# Fitting a minibinder to the edge of a β-sheet

The surface covered by this 79-residue minibinder is the C-terminal strand, and the loop leading into it, of a pyridoxamine 5'-phosphate oxidase N-terminal domain-containing protein from the Parcubacteria group. Every structure and effect described here is computed by a predictive model, not measured.

Target sequence: MNTQIQALLDKENVGVLSVLLPDGSPHVSAMHYSYSAEPFRIFVQTALPTNKTWHFERDGDTVKGAFVVGLSENDWVTLQVRGDVSLVRDPARLEEITKIHYAKFPHAEEYRDSGNVFLEIVPNWSRYSDFKTKPKTVIRHIGE

Starting binder: DDDDDDDDDFDRALRLAQEAVEAVLAKYDDDDDFDVSFSFRLYETPDGMTLTFRFEFRRGGKTSVFEIEFFWDRDRDRS

The two are predicted to dock like this:
């Protein structure tokens, strides 16, 4: 992963997740996130959506989603991500993700047993933009 | 090095491109169908100058693209 992208992801705590609901409408939420660099993955802890909003009936079910980091109007640095969003069900994967997430947000562990779940975003498209520097820089990745 | 400031932008772009290529090559090391295309474009418009590095990585009919673009605005560099 590019070092400028890692610096942004390490600096920020909050990003915005959008997912496509079963009825085709977008749903948008601001949330704390963590990430892994290799492979690139984004993790969020959230309350499990009702069957009215999200639908993860089986292992491997995904919804289309997007994620954005870098919301400061003064920094002019953003990372936009598109990919597949899934519910983390595998206990071993959950252990890996919770180690990463609670290292970044130690207080979030208080909500571990409150019915909260983890979502994993698997990117297949990203765009990093830094428009504050000269020259302006855009880094794009399309594909896995 | 105070004397080579203009070269830093191109060197940074080349390092980013090299890092992307190395990461993809490590991922697909054992795949006989793996292929890499590289293109470099430098062009000028009324609004400024653009330098683009583009890599296409192809494996088994799937394509991944990594692209780094630098843009210099003409009006922002008056001093």
């Amino acid at each position: 992963m590019n070092t400028q992208i890692q610096a942004l992801l390490d600096k920020e705590n909050v990003g915005v997740l959008s997912v496509l609901l079963p009825d085709g409408s977008p749903h948008v939420s601001a949330m704390h996130y963590s990430y892994s660099a290799e492979p690139f993955r984004i993790f969020v802890q959230t309350a499990l959506p009702t069957n009215k909003t999200w639908h993860f009936e089986r292992d491997g079910d995904t919804v289309k989603g997007a994620f954005v980091v870098g919301l400061s109007e003064n920094d002019w640095v953003t990372l936009q991500v598109r990919g597949d969003v899934s519910l983390v069900r595998d206990p071993a994967r959950l252990e890996e993700i919770t180690k990463i997430h609670y290292a970044k947000f130690p207080h979030a562990e208080e909500y571990r047993d409150s019915g909260n779940v983890f979502l994993e975003i698997v990117p297949n498209w990203s765009r990093y933009s830094d428009f504050k520097t000269k020259p302006k820089t855009v880094i794009r990745h399309i594909g896995e | 090095d105070d004397d080579d400031d203009d070269d830093d932008d191109f060197d940074r772009a080349l390092r980013l491109a090299q890092e992307a290529v190395e990461a993809v090559l490590a991922k697909y090391d054992d795949d006989d169908d793996f292929d890499v295309s590289f293109s470099f474009r430098l062009y000028e418009t009324p609004d400024g100058m653009t330098l683009t590095f583009r890599f296409e990585f192809r494996r088994g009919g799937k394509t991944s693209v990594f692209e780094i673009e630098f843009f210099w605005d003409r009006d922002r560099d008056r001093s």

The binder's third strand lies alongside the target's strand. Binder Val65, Glu67, Glu69 and Phe71 form backbone hydrogen bonds with target Ile142, Arg140, Val138 and Lys136, respectively. Between them, binder Phe66, Ile68, Phe70 and Trp72 supply hydrophobic packing. Each round mutates the binder, starting from the running best.

## Round 1: Tyr28Pro

When Tyr28Pro is introduced, the predicted complex is about as tight as before. Neither side chain at this loop position makes a steady contact with the target, although binder Ser64 now rests against target Gly143. The starting design remains the running best.

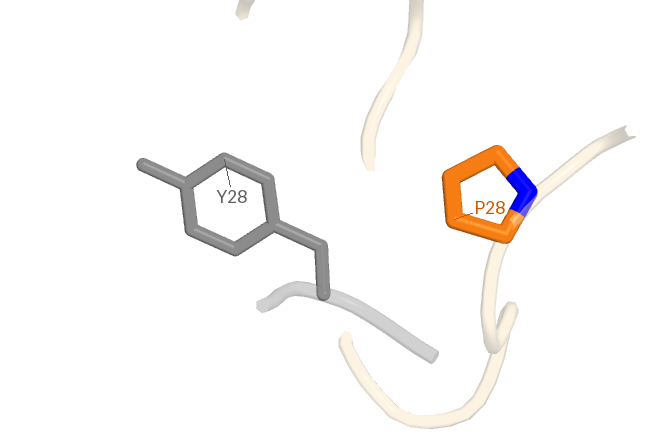
Tyr28Pro, with the old binder overlaid on the new pose and no target residue near enough to draw; close-ups show old side chains in gray, new ones in orange and target residues in blue. In every panel, a dashed line is a polar contact in that particular model; the description keeps to bonds found in a majority of the models.

## Round 2: Arg54His

The Arg54His variant is predicted to bind more strongly than the running best. Position 54 lies on the second strand, and neither residue there engages the target steadily, so the contacts do not explain the gain. His54 is carried forward.

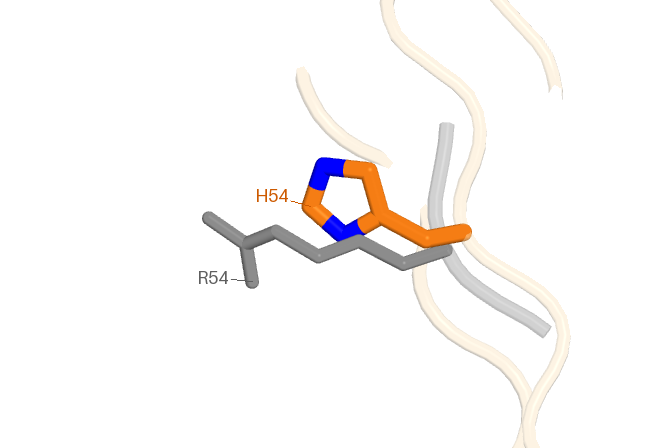
Arg54His, with no target residue near enough to draw.

## Round 3: Ser64Phe

The computed consequence of Ser64Phe is weakened binding. On the third strand, the serine only grazes the target's last residues, His141 to Glu144, whereas phenylalanine leans on Gly143 and Glu144. A glycine and a charged chain end probably offer a large hydrophobic ring little shelter. Ser64 stays.

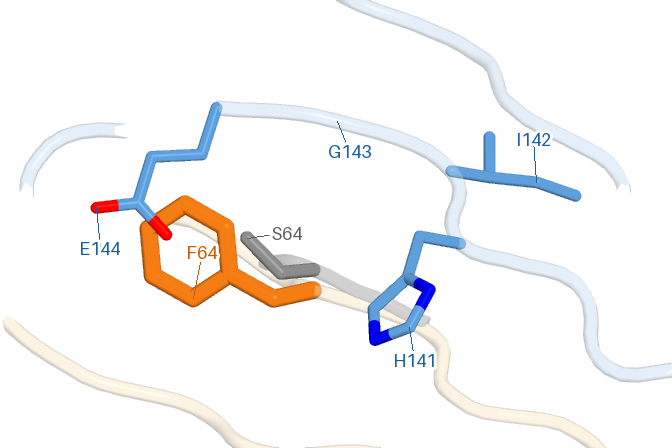
Ser64Phe beside target His141, Ile142, Gly143 and Glu144.

## Round 4: Asp9Gln + Ala23Asn + Val65Ile + Phe66Tyr

With Asp9Gln + Ala23Asn + Val65Ile + Phe66Tyr, the binder is expected to hold the target more tightly. On the helix, Asn23 hydrogen-bonds to the backbone of target Met1 and packs against it, where alanine had no steady contact. Gln9, like the aspartate, lies against target Lys134 and Pro135.

On the strand, Ile65 keeps the backbone bond to target Ile142, and Tyr66 covers target Ile139 as well as His141. Binder Glu19 also meets target Asn2 and Thr3, and binder Ser64 hydrogen-bonds to target His141. A second foothold at the target's N-terminus may underlie the gain, but no mutation can be credited alone. All four are kept.

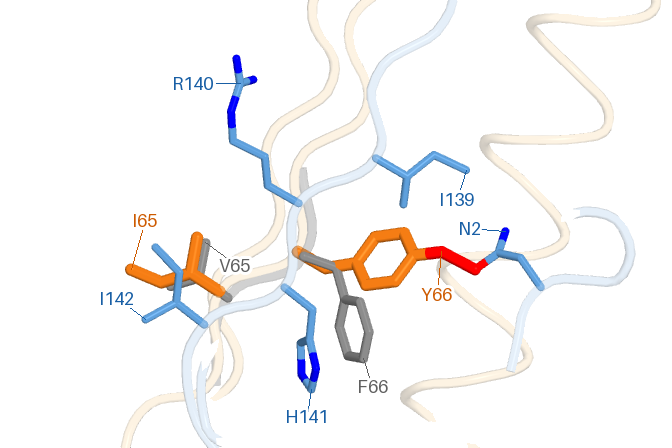
Phe66Tyr and Val65Ile with target Asn2, Ile139, Arg140, His141 and Ile142.

## Round 5: Leu16Ile

Leu16Ile far outperforms the running best in predicted binding. Leucine at this helix position packs against target Gln4. Isoleucine retains that contact, reaches target Ile139 and hydrogen-bonds through its backbone to target Asn2.

The two side chains are isomers, so shape is the likely cause: branching nearer the backbone may seat the helix against both ends of the target chain. The gain comes despite the loss of binder Arg12's hydrogen bond to target Thr137 and binder Glu69's salt bridge to target Arg140. Ile16 is carried forward.

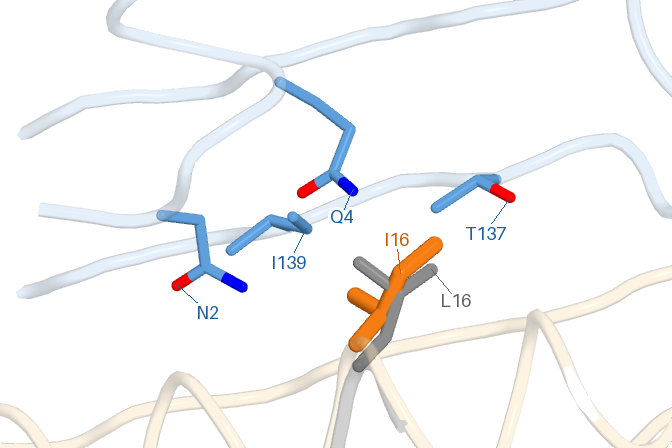
Leu16Ile among target Asn2, Gln4, Thr137 and Ile139.

## Round 6: Asn23Ser + Tyr66Glu + Glu67Ile + Asp73Lys

When Asn23Ser + Tyr66Glu + Glu67Ile + Asp73Lys is introduced, the modelled complex is weaker. Ser23 preserves the bond to target Met1, while Glu66 trades ring packing on target His141 for a hydrogen bond. Ile67 keeps its backbone pairing but cannot form a salt bridge with target Arg140, and Lys73 loses the one to target Lys136.

Binder Glu69 regains its bridge, but Ile16 loses target Asn2 and Ile139. Removing two acids that face positive charges plausibly contributes to the decline. The set is discarded.

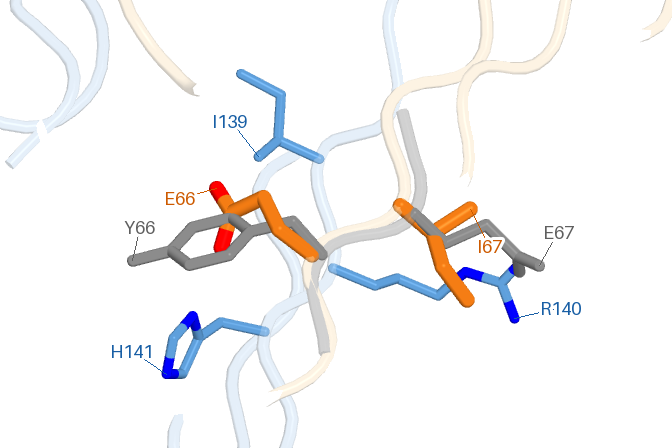
Glu67Ile and Tyr66Glu opposite target Ile139, Arg140 and His141.

## Round 7: Ala13Lys + Ile16Phe + Trp72Tyr + Asp73Asn

The Ala13Lys + Ile16Phe + Trp72Tyr + Asp73Asn variant is predicted to bind far less strongly than the running best. The model cannot place it reliably, so its new contacts are unknown. The mutations enlarge two helix residues facing the target, shrink the ring against target Pro135 and remove the charge paired with target Lys136. Any of these could matter, and none is kept.

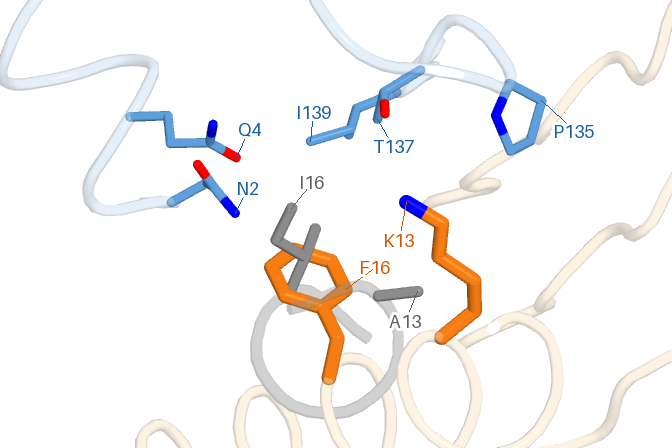
Ile16Phe and Ala13Lys with target Asn2, Gln4, Pro135, Thr137 and Ile139.

## Round 8: Ile16Phe + Asn23Trp + Tyr66Phe + Ile68Val

The predicted consequence of Ile16Phe + Asn23Trp + Tyr66Phe + Ile68Val is greatly weakened binding. Phe16 touches target Asn2 and Ile139 but loses the backbone bond and the contact with target Gln4. Trp23 merely brushes target Met1 and Glu38, and binder Glu19 lets go of target Asn2 and Thr3.

Phe66 and Val68 both pack on target Ile139, so the visible damage is on the helix, where bulky rings may prevent a close approach. The running best is unchanged.

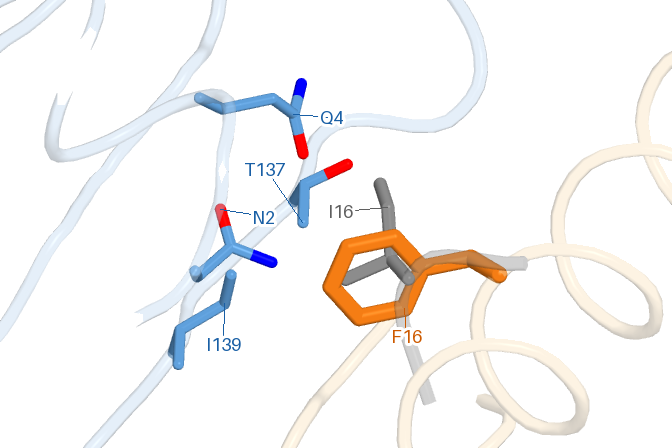
Ile16Phe among target Asn2, Gln4, Thr137 and Ile139.

## Round 9: Ile16Lys + Ala20Leu + Ile65Leu

With Ile16Lys + Ala20Leu + Ile65Leu, the binder is expected to grip the target far less tightly. Lys16 hydrogen-bonds to target Thr137 in place of all the isoleucine's contacts. Leu20 skims target Ile139, whereas alanine skimmed Asn2, and binder Glu19 loses part of its hold on the target's N-terminus. Leu65 keeps its backbone bond to target Ile142 and adds packing there, which points suspicion toward the helix mutations. The set is dropped.

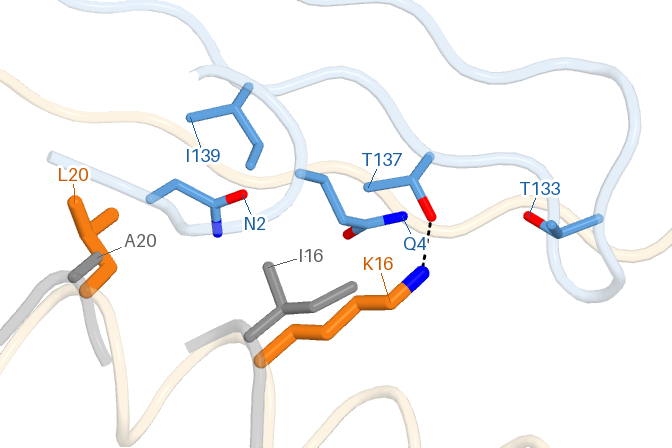
Ile16Lys and Ala20Leu with target Asn2, Gln4, Thr133, Thr137 and Ile139.

## Round 10: Ala20Gly + Ser64Lys + Phe71Tyr

Ala20Gly + Ser64Lys + Phe71Tyr falls far below the running best in predicted binding. No dependable pose emerges, leaving the cause uncertain. Glycine can destabilize a helix, lysine replaces the serine bonded to target His141, and tyrosine adds a hydroxyl to the ring beside target Lys136. None is retained.

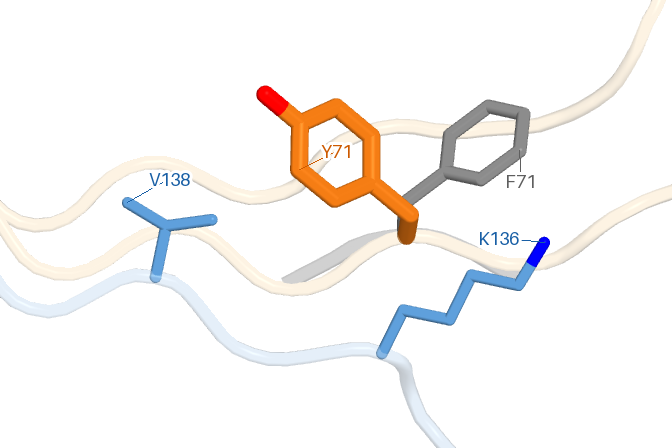
Phe71Tyr near target Lys136 and Val138, with the variant overlaid on the earlier design's pose.

## Round 11: Glu19Asp

When Glu19Asp is introduced, the predicted complex is weaker. From the helix, glutamate packs against target Asn2 and Thr3 and hydrogen-bonds to both the backbone and side chain of Thr3. Aspartate keeps only the bond to the backbone. Binder Ile16 also loses target Asn2 and Ile139, although binder Tyr66 gains a hydrogen bond to target His141. With the charge unchanged, the shorter reach is the likely problem. Glu19 stays.

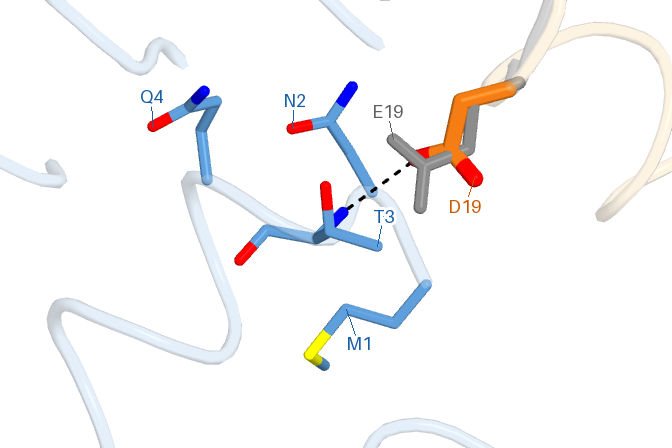
Glu19Asp beside target Met1, Asn2, Thr3 and Gln4.

## Round 12: Asp6Leu + Asp8Ala + Ala20Val

The Asp6Leu + Asp8Ala + Ala20Val variant is predicted to bind more strongly than the running best. Positions 6 and 8 make no steady target contact before or after, and Val20, like alanine, only grazes target Asn2. Elsewhere, binder Lys27 and Glu69 gain salt bridges to target Glu144 and Arg140, respectively, while binder Gln9 leaves target Pro135. Replacing two aspartates may steady the start of the helix, though this is an inference. All three mutations are kept.

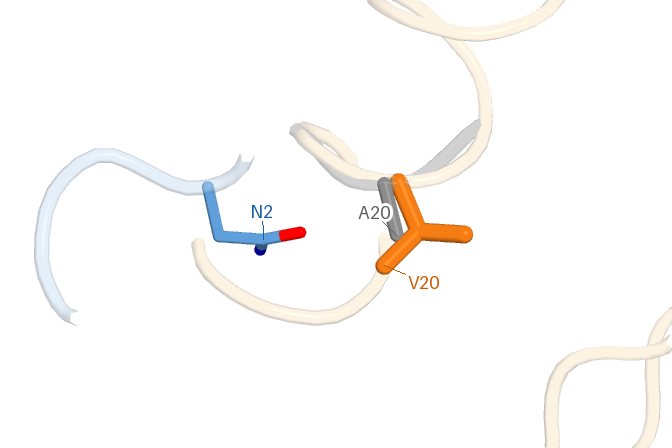
Ala20Val next to target Asn2.

## Round 13: Asp4Glu

The computed consequence of Asp4Glu is essentially preserved binding. Neither acid at this loop position holds the target. Binder Lys62 replaces Lys27 as the partner of target Glu144, and binder Asp73 loses its packing on target Lys136. Asp4 stays.

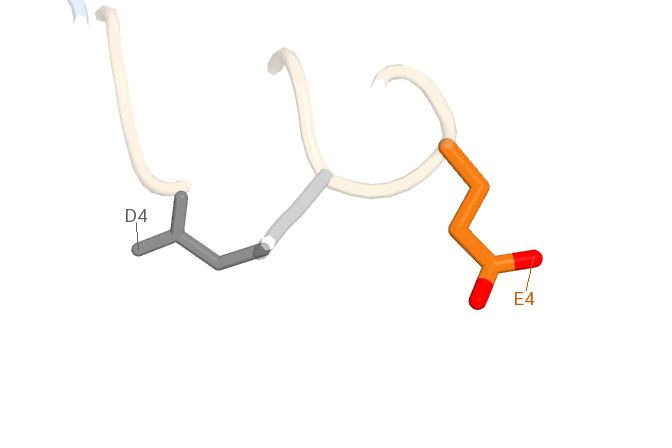
Asp4Glu, with the old binder overlaid on the new pose and no target residue near enough to draw.

## Round 14: Asp3Val + Lys27Glu + Glu69Gln + Asp73Glu

With Asp3Val + Lys27Glu + Glu69Gln + Asp73Glu, the binder is expected to hold the target less tightly. Lys27 forms salt bridges with target Glu38 and Glu144, whereas Glu27 puts a negative charge beside Glu38. Gln69 keeps its backbone pairing but reduces the bridge with target Arg140 to a hydrogen bond. Val3 loses only a faint touch on target Lys134, and Glu73 preserves the bridge to target Lys136. Poorer charge matching probably explains the decline, and the set is discarded.

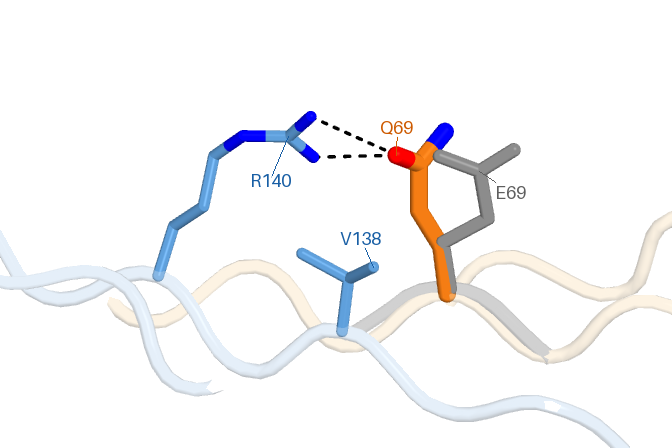
Glu69Gln opposite target Val138 and Arg140.

## Round 15: Leu14Phe

Leu14Phe roughly matches the running best in predicted binding. Neither residue at this helix position has a steady target contact. Target Glu144 again switches from binder Lys27 to Lys62, suggesting that either lysine can serve it. Leu14 stays.

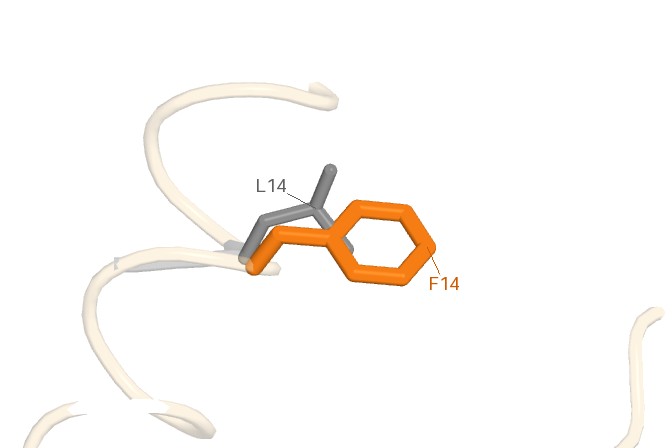
Leu14Phe, with no target residue near enough to draw.

## Round 16: Asp32Pro + Gly60Arg + Arg78Ser

When Asp32Pro + Gly60Arg + Arg78Ser is introduced, the modelled complex is about as tight as before. All three positions lie in loops and lack steady target contacts with either residue. The mutations are not carried forward.

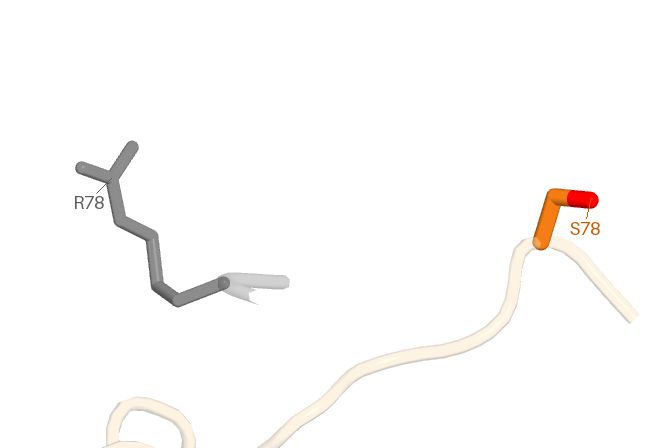
Arg78Ser, with the old binder overlaid on the new pose and no target residue near enough to draw.

## What the target wants from a binder

The best design comes from round 12 and combines the mutations of rounds 2, 4, 5 and 12. Its interface is modelled with confidence, and its predicted binding is far better than that of the start.

Final binder: DDDDDLDAQFDRALRIAQEVVENVLAKYDDDDDFDVSFSFRLYETPDGMTLTFHFEFRRGGKTSIYEIEFFWDRDRDRS

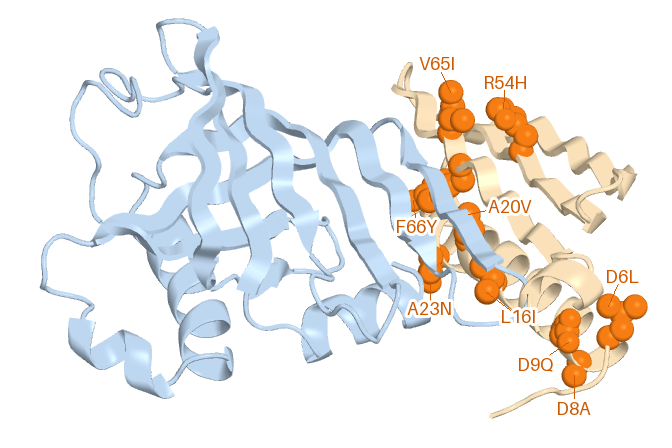
The final complex, with the target in pale blue, the binder in pale orange and side chains that differ from the start as orange spheres.

The predictions favor a strand that pairs with the target through the backbones of binder residues 65, 67, 69 and 71. Tyr66, Ile68, Phe70 and Trp72 provide aromatic or aliphatic cover for target His141, Ile139, Thr137 and Pro135. Acids at binder positions 67, 69 and 73 complement target Arg140 and Lys136, while a small, polar Ser64 suits target His141.

They also favor a helix seated against the target's N-terminus. The best evidence, from single mutations, is for branched Ile16 and for Glu19 with its full reach. Sets of mutations suggest a compact hydrogen-bond donor at 23, alanine or valine at 20, and a positive charge at 27 near target Glu38.

The changes to avoid, by these predictions, are a large ring at 64 and a shortened acid at 19. Less certainly, because they occur only in combination, the same applies to phenylalanine or lysine at 16, tryptophan at 23, an acid at 27 and loss of the strand's negative charges.